# Minibinder substitutions against an RTX toxin-activating lysine-acyltransferase from Enterobacterales

Target sequence: MSLIKESCNGKDDFSDHEKLGFAVSCMLMNNNYSFYHIKTLQYWTLEAIGQKQFKILFDYLDRPLGYITWAYLREDTLHRLIHDPHYCLHISEWNEGGIMCILDFCCRPGSAVYCLDYFKGVTPFANVEKMVWQSKRSGRLMTRKNRMQRK

Starting binder: QNLTLAEVKRRARKQYGKRAVSPEGKRLFAAMENATTAAEATDAWQQLDDYFVDKILAEMEEQAQQ

The predicted pose of the binder on its target:
């Protein structure tokens, strides 16, 4: 099993632009991002970094492995986000509610399990009451409520 | 950057060989094993990732009942 960490070359205090560079490095390894619009970096990735709702992981050789971004949404904002493909979160909406929405998860192919196992054990994911995400396979809104799986 | 077909399959087997126990997981794993180019195998490997992301996120704080 590879050792996974939040530091790179002994450093874990990165500037926003360093974090963006690491995120892009992950995107470049992942075919799901082959047609990613570069302006999306400005509106989603860099904004998540600025909100401090971004984590980047590295492998034991200090190479970017995967990143995750999230927001805390009101239910009405979540519905707009899901149903309007052009909707962008306003800066005031990123921390407006109690629904933790995973906005993006990108990793090196084959590393998803390792990255998510790491994220499950750290703040904020260890203590979420309600979490949602959009499935990359089905496009459907997926939901996990605290201590409950729907049958 | 670009892995060979054999190396993609080796890594995908290591990552998912024991995890792909459901019918859909087995179908996706078989697609990876049956790939004949590195590009095909990498795409199948990515689909395995995407499948298991949903499974892991659904289980993060719960013991799922089966």
């Amino acid at each position: 099993m590879s050792l996974i960490k939040e530091s790179c070359n002994g450093k874990d205090d990165f500037s926003d632009h360093e974090k963006l560079g690491f995120a892009v490095s992950c995107m470049l390894m992942n075919n799901n991002y082959s047609f990613y619009h570069i302006k999306t970096l400005q509106y989603w990735t860099l904004e998540a970094i600025g909100q401090k709702q971004f984590k980047i992981l590295f492998d034991y050789l200090d190479r970017p492995l995967g990143y995750i971004t999230w927001a805390y949404l009101r239910e009405d904002t979540l519905h707009r986000l899901i149903h309007d493909p052009h909707y962008c979160l306003h800066i005031s909406e990123w921390n407006e509610g109690g629904i933790m929405c995973i906005l993006d998860f990108c990793c090196r192919p084959g590393s998803a399990v390792y990255c998510l196992d790491y994220f499950k054990g750290v703040t904020p994911f260890a203590n979420v009451e309600k979490m949602v995400w959009q499935s990359k396979r089905s496009g459907r809104l997926m939901t996990r409520k605290n201590r409950m799986q729907r049958k | 950057q670009n892995l060979t077909l054999a190396e993609v399959k080796r890594r995908a087997r290591k990552q998912y060989g024991k995890r792909a126990v459901s019918p859909e997981g087995k179908r996706l794993f078989a697609a990876m094993e049956n790939a004949t180019t590195a590009a095909e195998a990498t795409d199948a490997w990515q689909q395995l990732d995407d499948y298991f992301v949903d499974k892991i996120l659904a289980e993060m704080e719960e013991q799922a009942q089966q």

All structures and binding changes described here were predicted by computer, and none was measured in the lab.

## Around target Arg137 and Gly110

Round 1 made L28Y in the binder's second helix, where Leu28 lay against target Arg137. Binding was predicted to be comparable to that of the starting binder, which remained the working design. The tyrosine added a hydrogen bond to Arg137, but binder Arg19 lost contact with target Val113, possibly offsetting it.

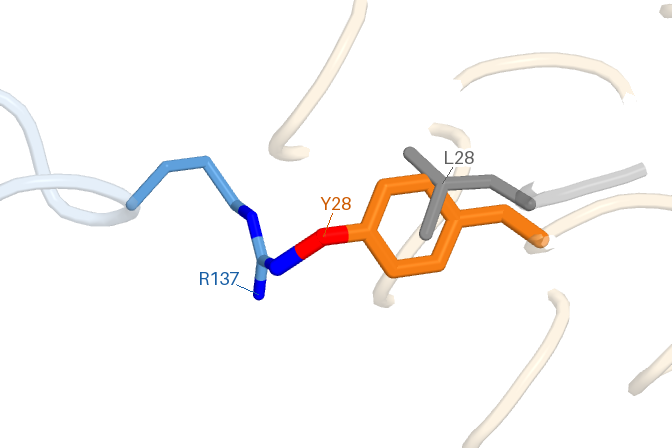
L28Y beside target Arg137, with the old side chain in gray, the new one in orange and target residues in blue. Each close-up shows one of several predicted models, with close polar atoms joined by dashes; only those that persist from model to model count as bonds in the text.

Round 2 tried Q46N+I56A in the third helix. Gln46 had touched target Asn32, and Ile56 target Val113 and Leu116. Predicted affinity stood below that of the working design. Asn46 hardly reached Asn32, Ala56 kept only Leu116, and binder Trp45 and Asp49 lost hold of target Gly110. Shortening either side chain may have loosened the fit.

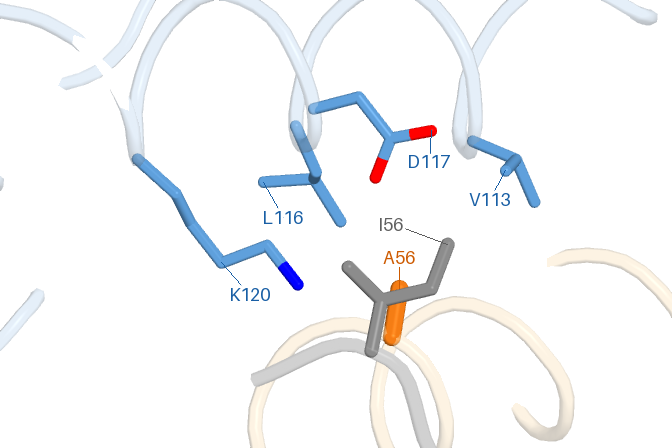
I56A with target Val113, Leu116, Asp117 and Lys120.

Round 3 combined T42G+D49W. Thr42 had grazed target Asn31, while Asp49 hydrogen-bonded to the backbone of target Gly110 and lay against Ala112. The computed outcome was strongly negative for binding. No reliable complex emerged. Tryptophan probably could not stand in for a small backbone-binding carboxylate, though the glycine may also have weakened the helix.

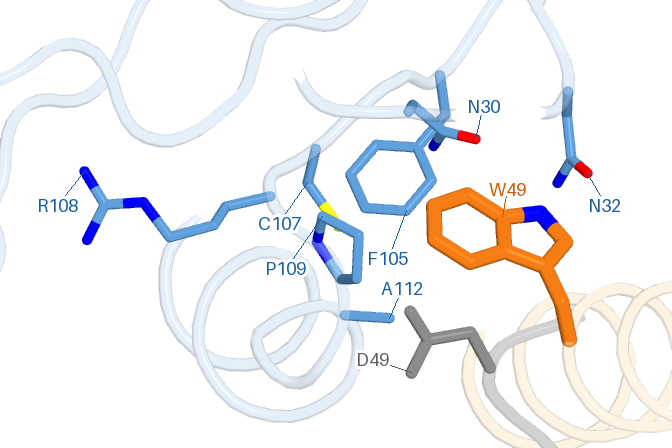
D49W with target residues including Phe105, Pro109 and Ala112.

## The target's strands and Leu116

Round 4 paired L28F+D54G. Leu28 had contacted target Arg137, and Asp54 had hydrogen-bonded to target Trp133 and Ser135. The variant's predicted affinity decreased sharply, and its placement became uncertain. Since position 28 had tolerated an aromatic ring, losing the aspartate's hydrogen bonds was the likelier cause.

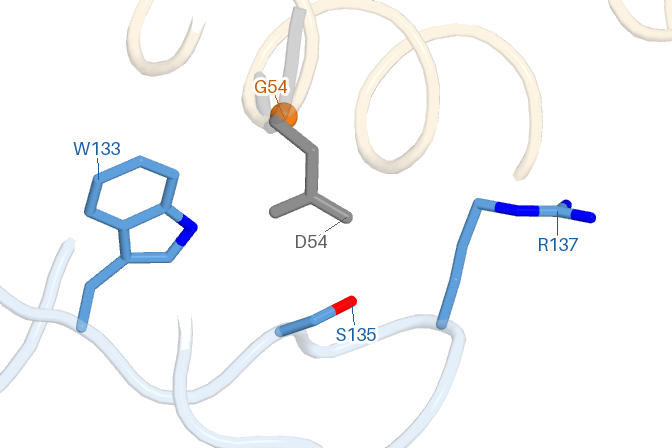
D54G, laid onto the earlier design's pose, with target Trp133, Ser135 and Arg137.

Round 5 introduced V53A+E59G. Val53 had rested on target Phe105 and Leu116, whereas Glu59 only brushed target Arg144. The target was predicted to be bound better, and this became the working design. Ala53 just reached Leu116, and Gly59 stayed marginally near Arg144. Alanine's smaller size and preference for helices may have helped the third helix settle, but neither substitution was tested alone.

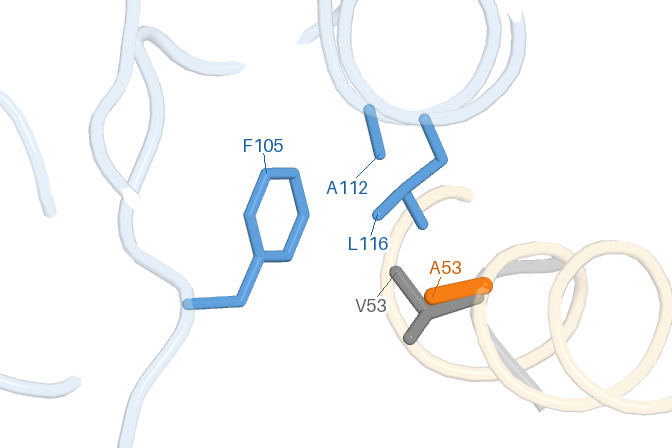
V53A with target Phe105, Ala112 and Leu116.

Round 6 made A58P, at an alanine lying against target Trp133. Modelled binding placed it far below the working design. Pro58 touched both Trp133 and target Arg144, while binder Leu28 lost target Arg137. Proline cannot donate a backbone hydrogen bond, so it probably strained the third helix.

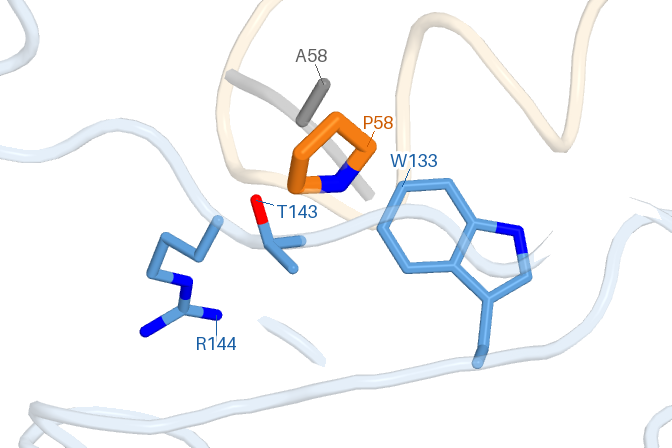
A58P with target Trp133, Thr143 and Arg144.

Round 7 tried D54P+L57A. Asp54 had bonded to target Trp133 and Ser135, and Leu57 had nestled among target Ile102, Leu116, Met131 and Trp133. With both substitutions, binding was expected to be much poorer. The binder had no dependable position on the target. Lost hydrogen bonds, lost hydrophobic bulk and a proline within the helix could each have contributed.

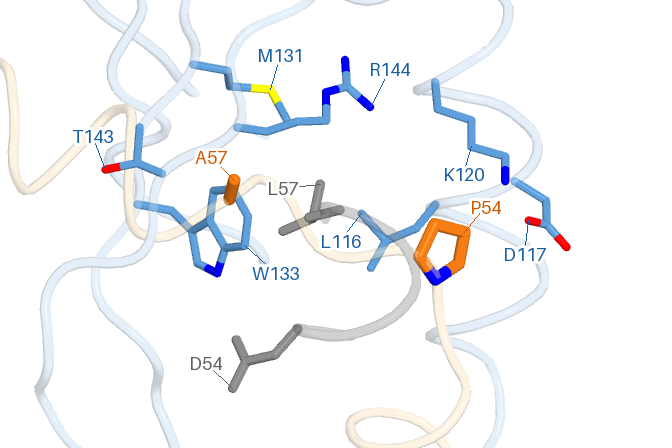
D54P+L57A, laid onto the earlier design's pose, with target residues including Leu116, Met131 and Trp133.

Round 8 combined Q15E+E24F+D54S. Gln15, in the first helix, had hydrogen-bonded to the target's Gly110 backbone, Glu24 had formed a salt bridge with target Arg137, and Asp54 had held target Trp133 and Ser135. Predicted affinity stood far below that of the working design. Again no convincing complex formed, as with each previous replacement of Asp54, although the other substitutions also removed polar bonding groups or changed their character.

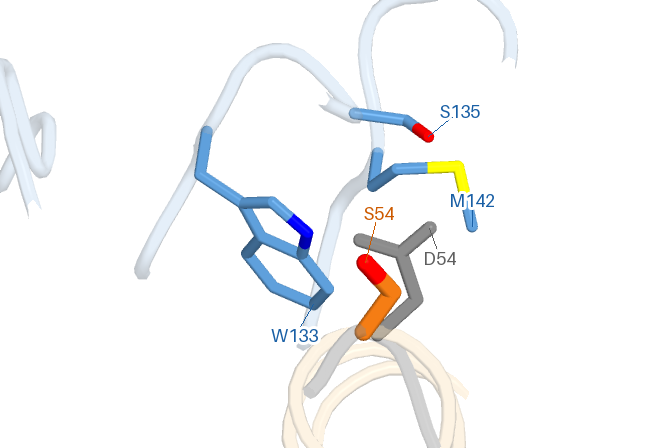
D54S, laid onto the earlier design's pose, with target Trp133, Ser135 and Met142.

## The target's Pro109 and Gly110 loop

Round 9 made Q1E+D49G. The binder's terminal Gln1 had skimmed target Arg63 and Arg108, and Asp49 had bonded to the target's Gly110 backbone. The computed result was strongly unfavorable for binding. Glu1 made no lasting contact, Gly49 only grazed target Ala112, and binder Asp50 lost target Lys136. The missing Asp49 hydrogen bond seemed the more likely cause.

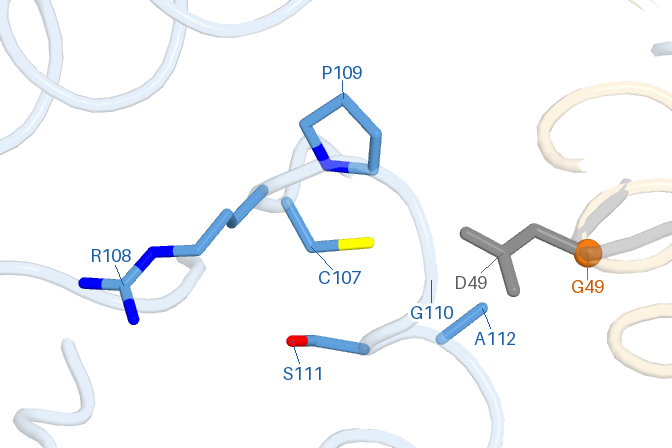
D49G with the target segment from Cys107 to Ala112.

Round 10 tried Y16N+W45Y+D49N. Tyr16 had touched target Val113, Trp45 had covered target Pro109 and Gly110, and Asp49 had engaged that loop's backbone. This variant's predicted affinity fell steeply, and no trustworthy arrangement was found. Asparagine kept aspartate's size without its charge, which may have mattered, but the shrinking of both aromatic residues could not be separated from it.

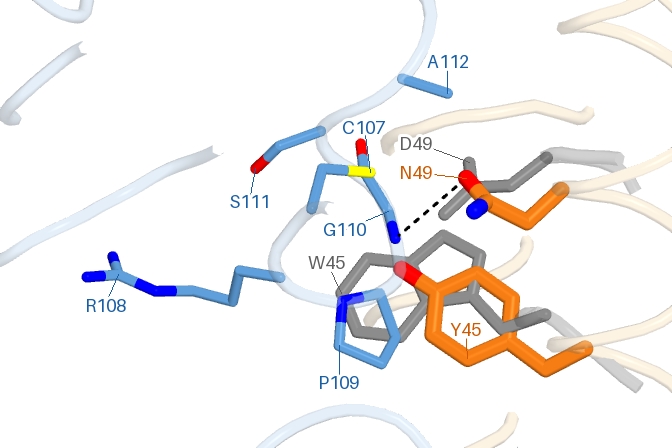
D49N and W45Y with target residues including Pro109, Gly110 and Ala112.

Round 11 paired Q15R+Q46T. Gln15 had bonded to the target's Gly110 backbone, while Gln46 bonded to target Asn30 and touched Asn32. The target was predicted to be bound worse than by the working design. Arg15 kept the backbone bond and added target Tyr114, but Thr46 scarcely reached the asparagines. As in round 2, a shorter residue at position 46 may have been costly.

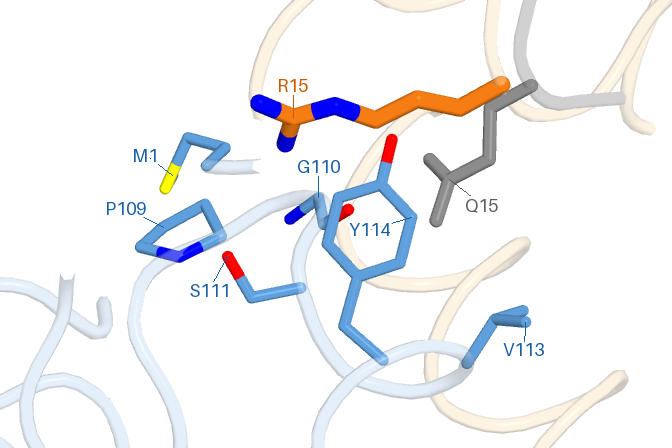
Q15R with target residues including Gly110, Val113 and Tyr114.

Round 12 made Q15D alone, replacing the same glutamine at target Gly110. Modelled binding placed it above the working design, and it was carried forward. Asp15 still touched Gly110 without the hydrogen bond, while binder Gln46 gained contact with target Asn30 and Asn31, including a bond to the latter's backbone. The shorter side chain may have let the binder sit closer to that loop.

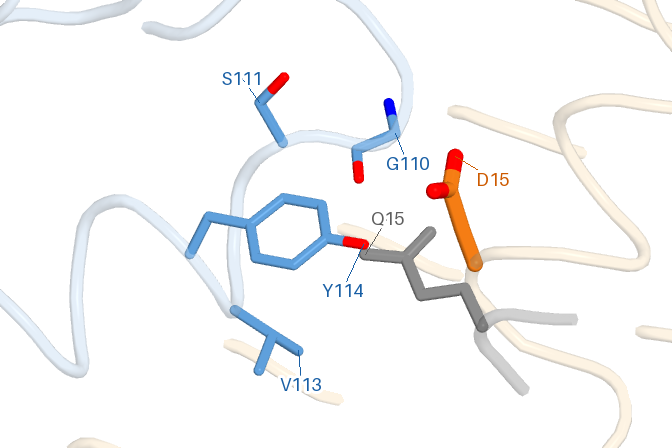
Q15D with target Gly110, Ser111, Val113 and Tyr114.

Round 13 combined V8I+R27E+W45L. Val8 and Arg27 had no consistent target contacts, whereas Trp45 lay over target Pro109 and Gly110. Binding was expected to be poorer. Leu45 touched the same residues, and binder Asp15 shifted from target Gly110 to Tyr114. Leucine may have covered the loop less well than the broad indole ring.

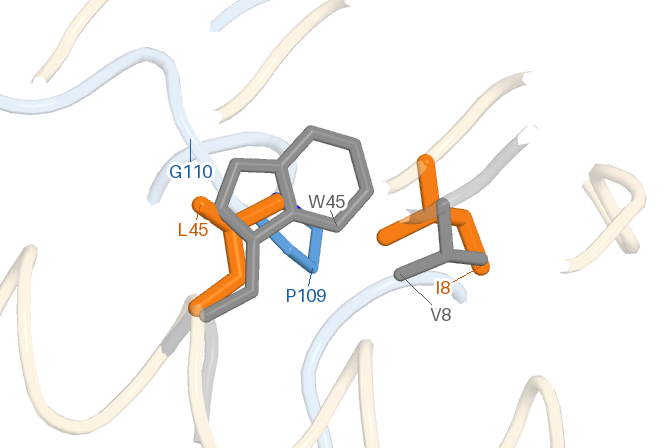
W45L and V8I, with target Pro109 and Gly110.

Round 14 tested V8I by itself, away from the interface. Predicted affinity stood level with that of the working design, which was retained. Ile8 also stayed clear of the target, suggesting that the previous loss came from W45L, R27E or both.

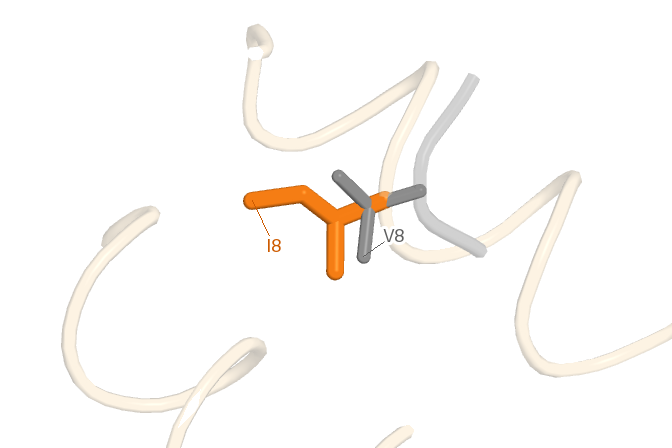
V8I, with no target residue close enough to be drawn.

## Target Arg137, Lys120 and their surroundings

Round 15 made E24W, replacing the glutamate paired with target Arg137. The computed outcome was negative for binding. Trp24 made only glancing contact with the arginine, so the ring apparently did not compensate for the lost salt bridge.

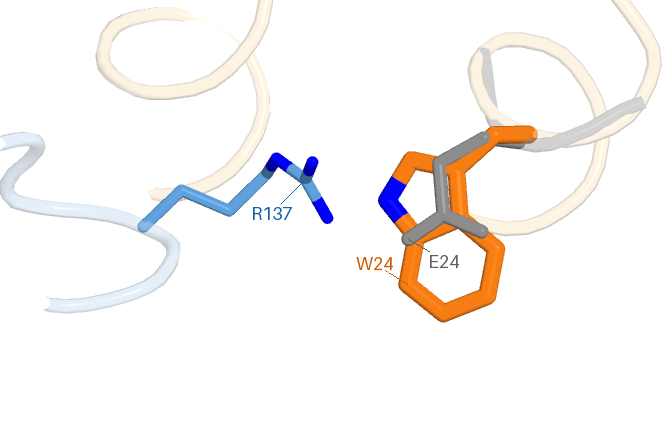
E24W beside target Arg137.

Round 16 introduced G25S+D43N+G59Q. Gly25 and Asp43 had no regular target contacts, and Gly59 only approached target Arg144. The variant's predicted affinity increased, making it the working design. Ser25 and Asn43 stayed off the target, and Gln59 brushed target Lys120. Binder Ala53 gained target Phe105 and binder Met60 gained Lys120 and Phe125, although binder Leu57 lost target Ile102 and Arg144. Replacing helical glycines may have steadied the fold, but no substitution could be credited individually.

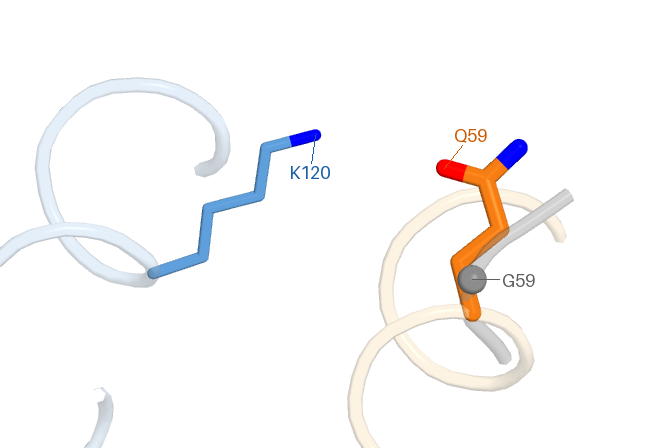
G59Q beside target Lys120.

Round 17 made I56F, where the isoleucine rested on target Val113 and Leu116. The target was predicted to be bound worse than by the working design. Phe56 additionally reached target Asp117 and Lys120, but binder Met60 lost target Phe125 and binder Glu61 lost target Met131 and Trp133. The larger ring probably displaced the end of the helix.

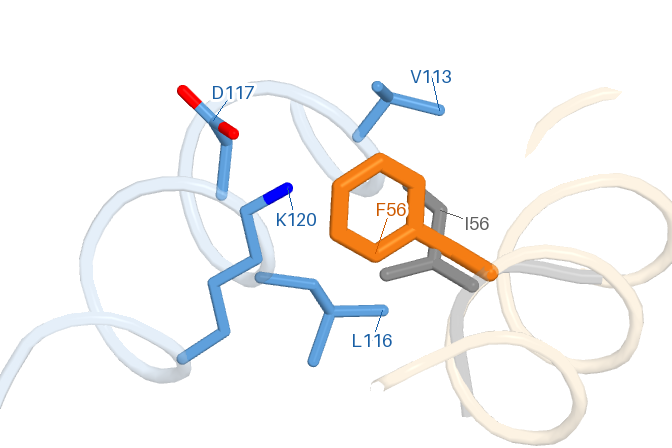
I56F with target Val113, Leu116, Asp117 and Lys120.

Round 18 tried D49E+D50E+Q59F. Asp49 had bonded to the backbone of target Gly110, Ser111 and Ala112, Asp50 had bonded to target Asn32 and touched Lys136, and Gln59 had grazed target Lys120. Modelled binding placed the variant far below the working design. Glu49 kept the backbone bonds, but Glu50 lost Asn32, Phe59 made little contact, and binder Gln46 lost its bonds to target Asn30 and Asn31. The longer acids may have pushed the helix out of register.

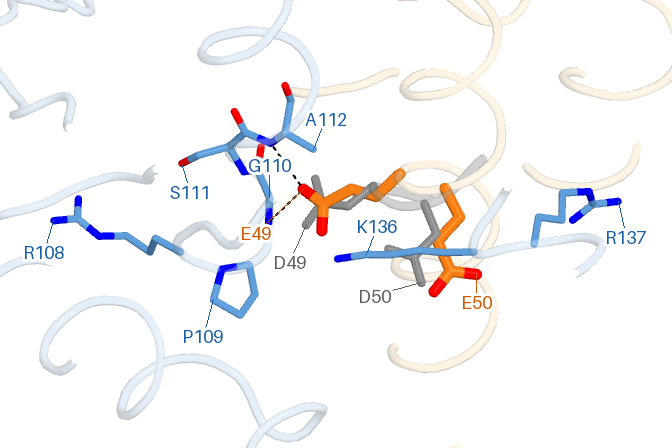
D49E and D50E with target residues including Gly110, Ala112, Lys136 and Arg137.

Round 19 combined Y16T+R19V+I56L. Tyr16 had lightly touched target Gly110, Ala112 and Val113, Arg19 had leaned on Val113, and Ile56 on Val113 and Leu116. Binding was expected to be much poorer. Leu56 preserved the isoleucine's contacts, but Thr16 and Val19 no longer reached the target, and binder Gln46 lost target Asn30. Weaker support from the first helix was a plausible, though unisolated, cause.

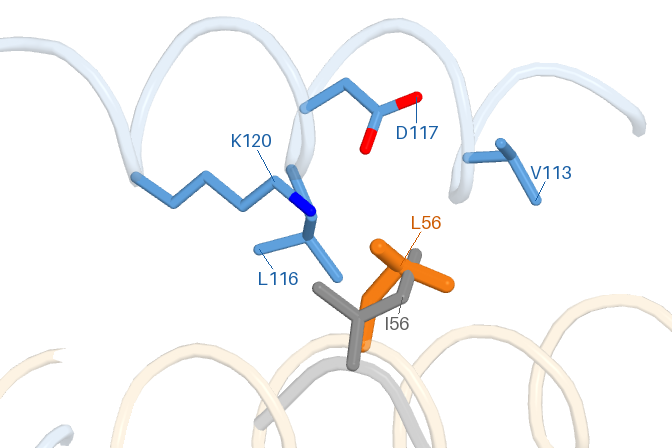
I56L with target Val113, Leu116, Asp117 and Lys120.

## The resulting interface

The best design came from round 16 and differed from the start by Q15D+G25S+D43N+V53A+E59Q. It was predicted to bind far better than the starting binder, with a confidently modelled interface.

Final sequence: QNLTLAEVKRRARKDYGKRAVSPESKRLFAAMENATTAAEATNAWQQLDDYFADKILAQMEEQAQQ

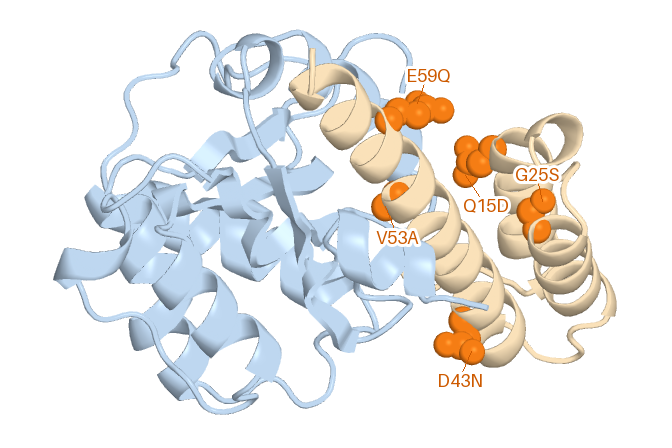
The final complex, with the target in pale blue, the binder in pale orange and side chains that differ from the start as orange spheres.

The predictions favored a binder whose third helix carried most of the interface. Short acids suited position 49, facing the target backbone from Gly110 to Ala112, and position 54, facing target Trp133 and Ser135. Every variant replacing either fared far worse, although always alongside other substitutions. Binder Gln46 and Asp50 supplied hydrogen bonds to the target loop from Asn30 to Asn32, and binder Trp45 covered target Pro109 and Gly110.

The target's hydrophobic surface around Phe105, Val113, Leu116 and Met131 was best matched by a small residue at binder position 53, isoleucine at 56, leucine at 57 and methionine at 60. At the edges, the models favored aspartate at binder position 15 and glutamate at 24, opposite target Arg137, while binder Glu61 and Glu62 paired with the target's Arg144 and Arg147 patch.

The predictions argued against proline in the third helix and bulky rings at 24 or 56, and less directly against shortening the side chains at 16, 19, 45 or 46. Extra contacts at a substituted residue were no guarantee of better predicted binding, particularly when its neighbors lost theirs.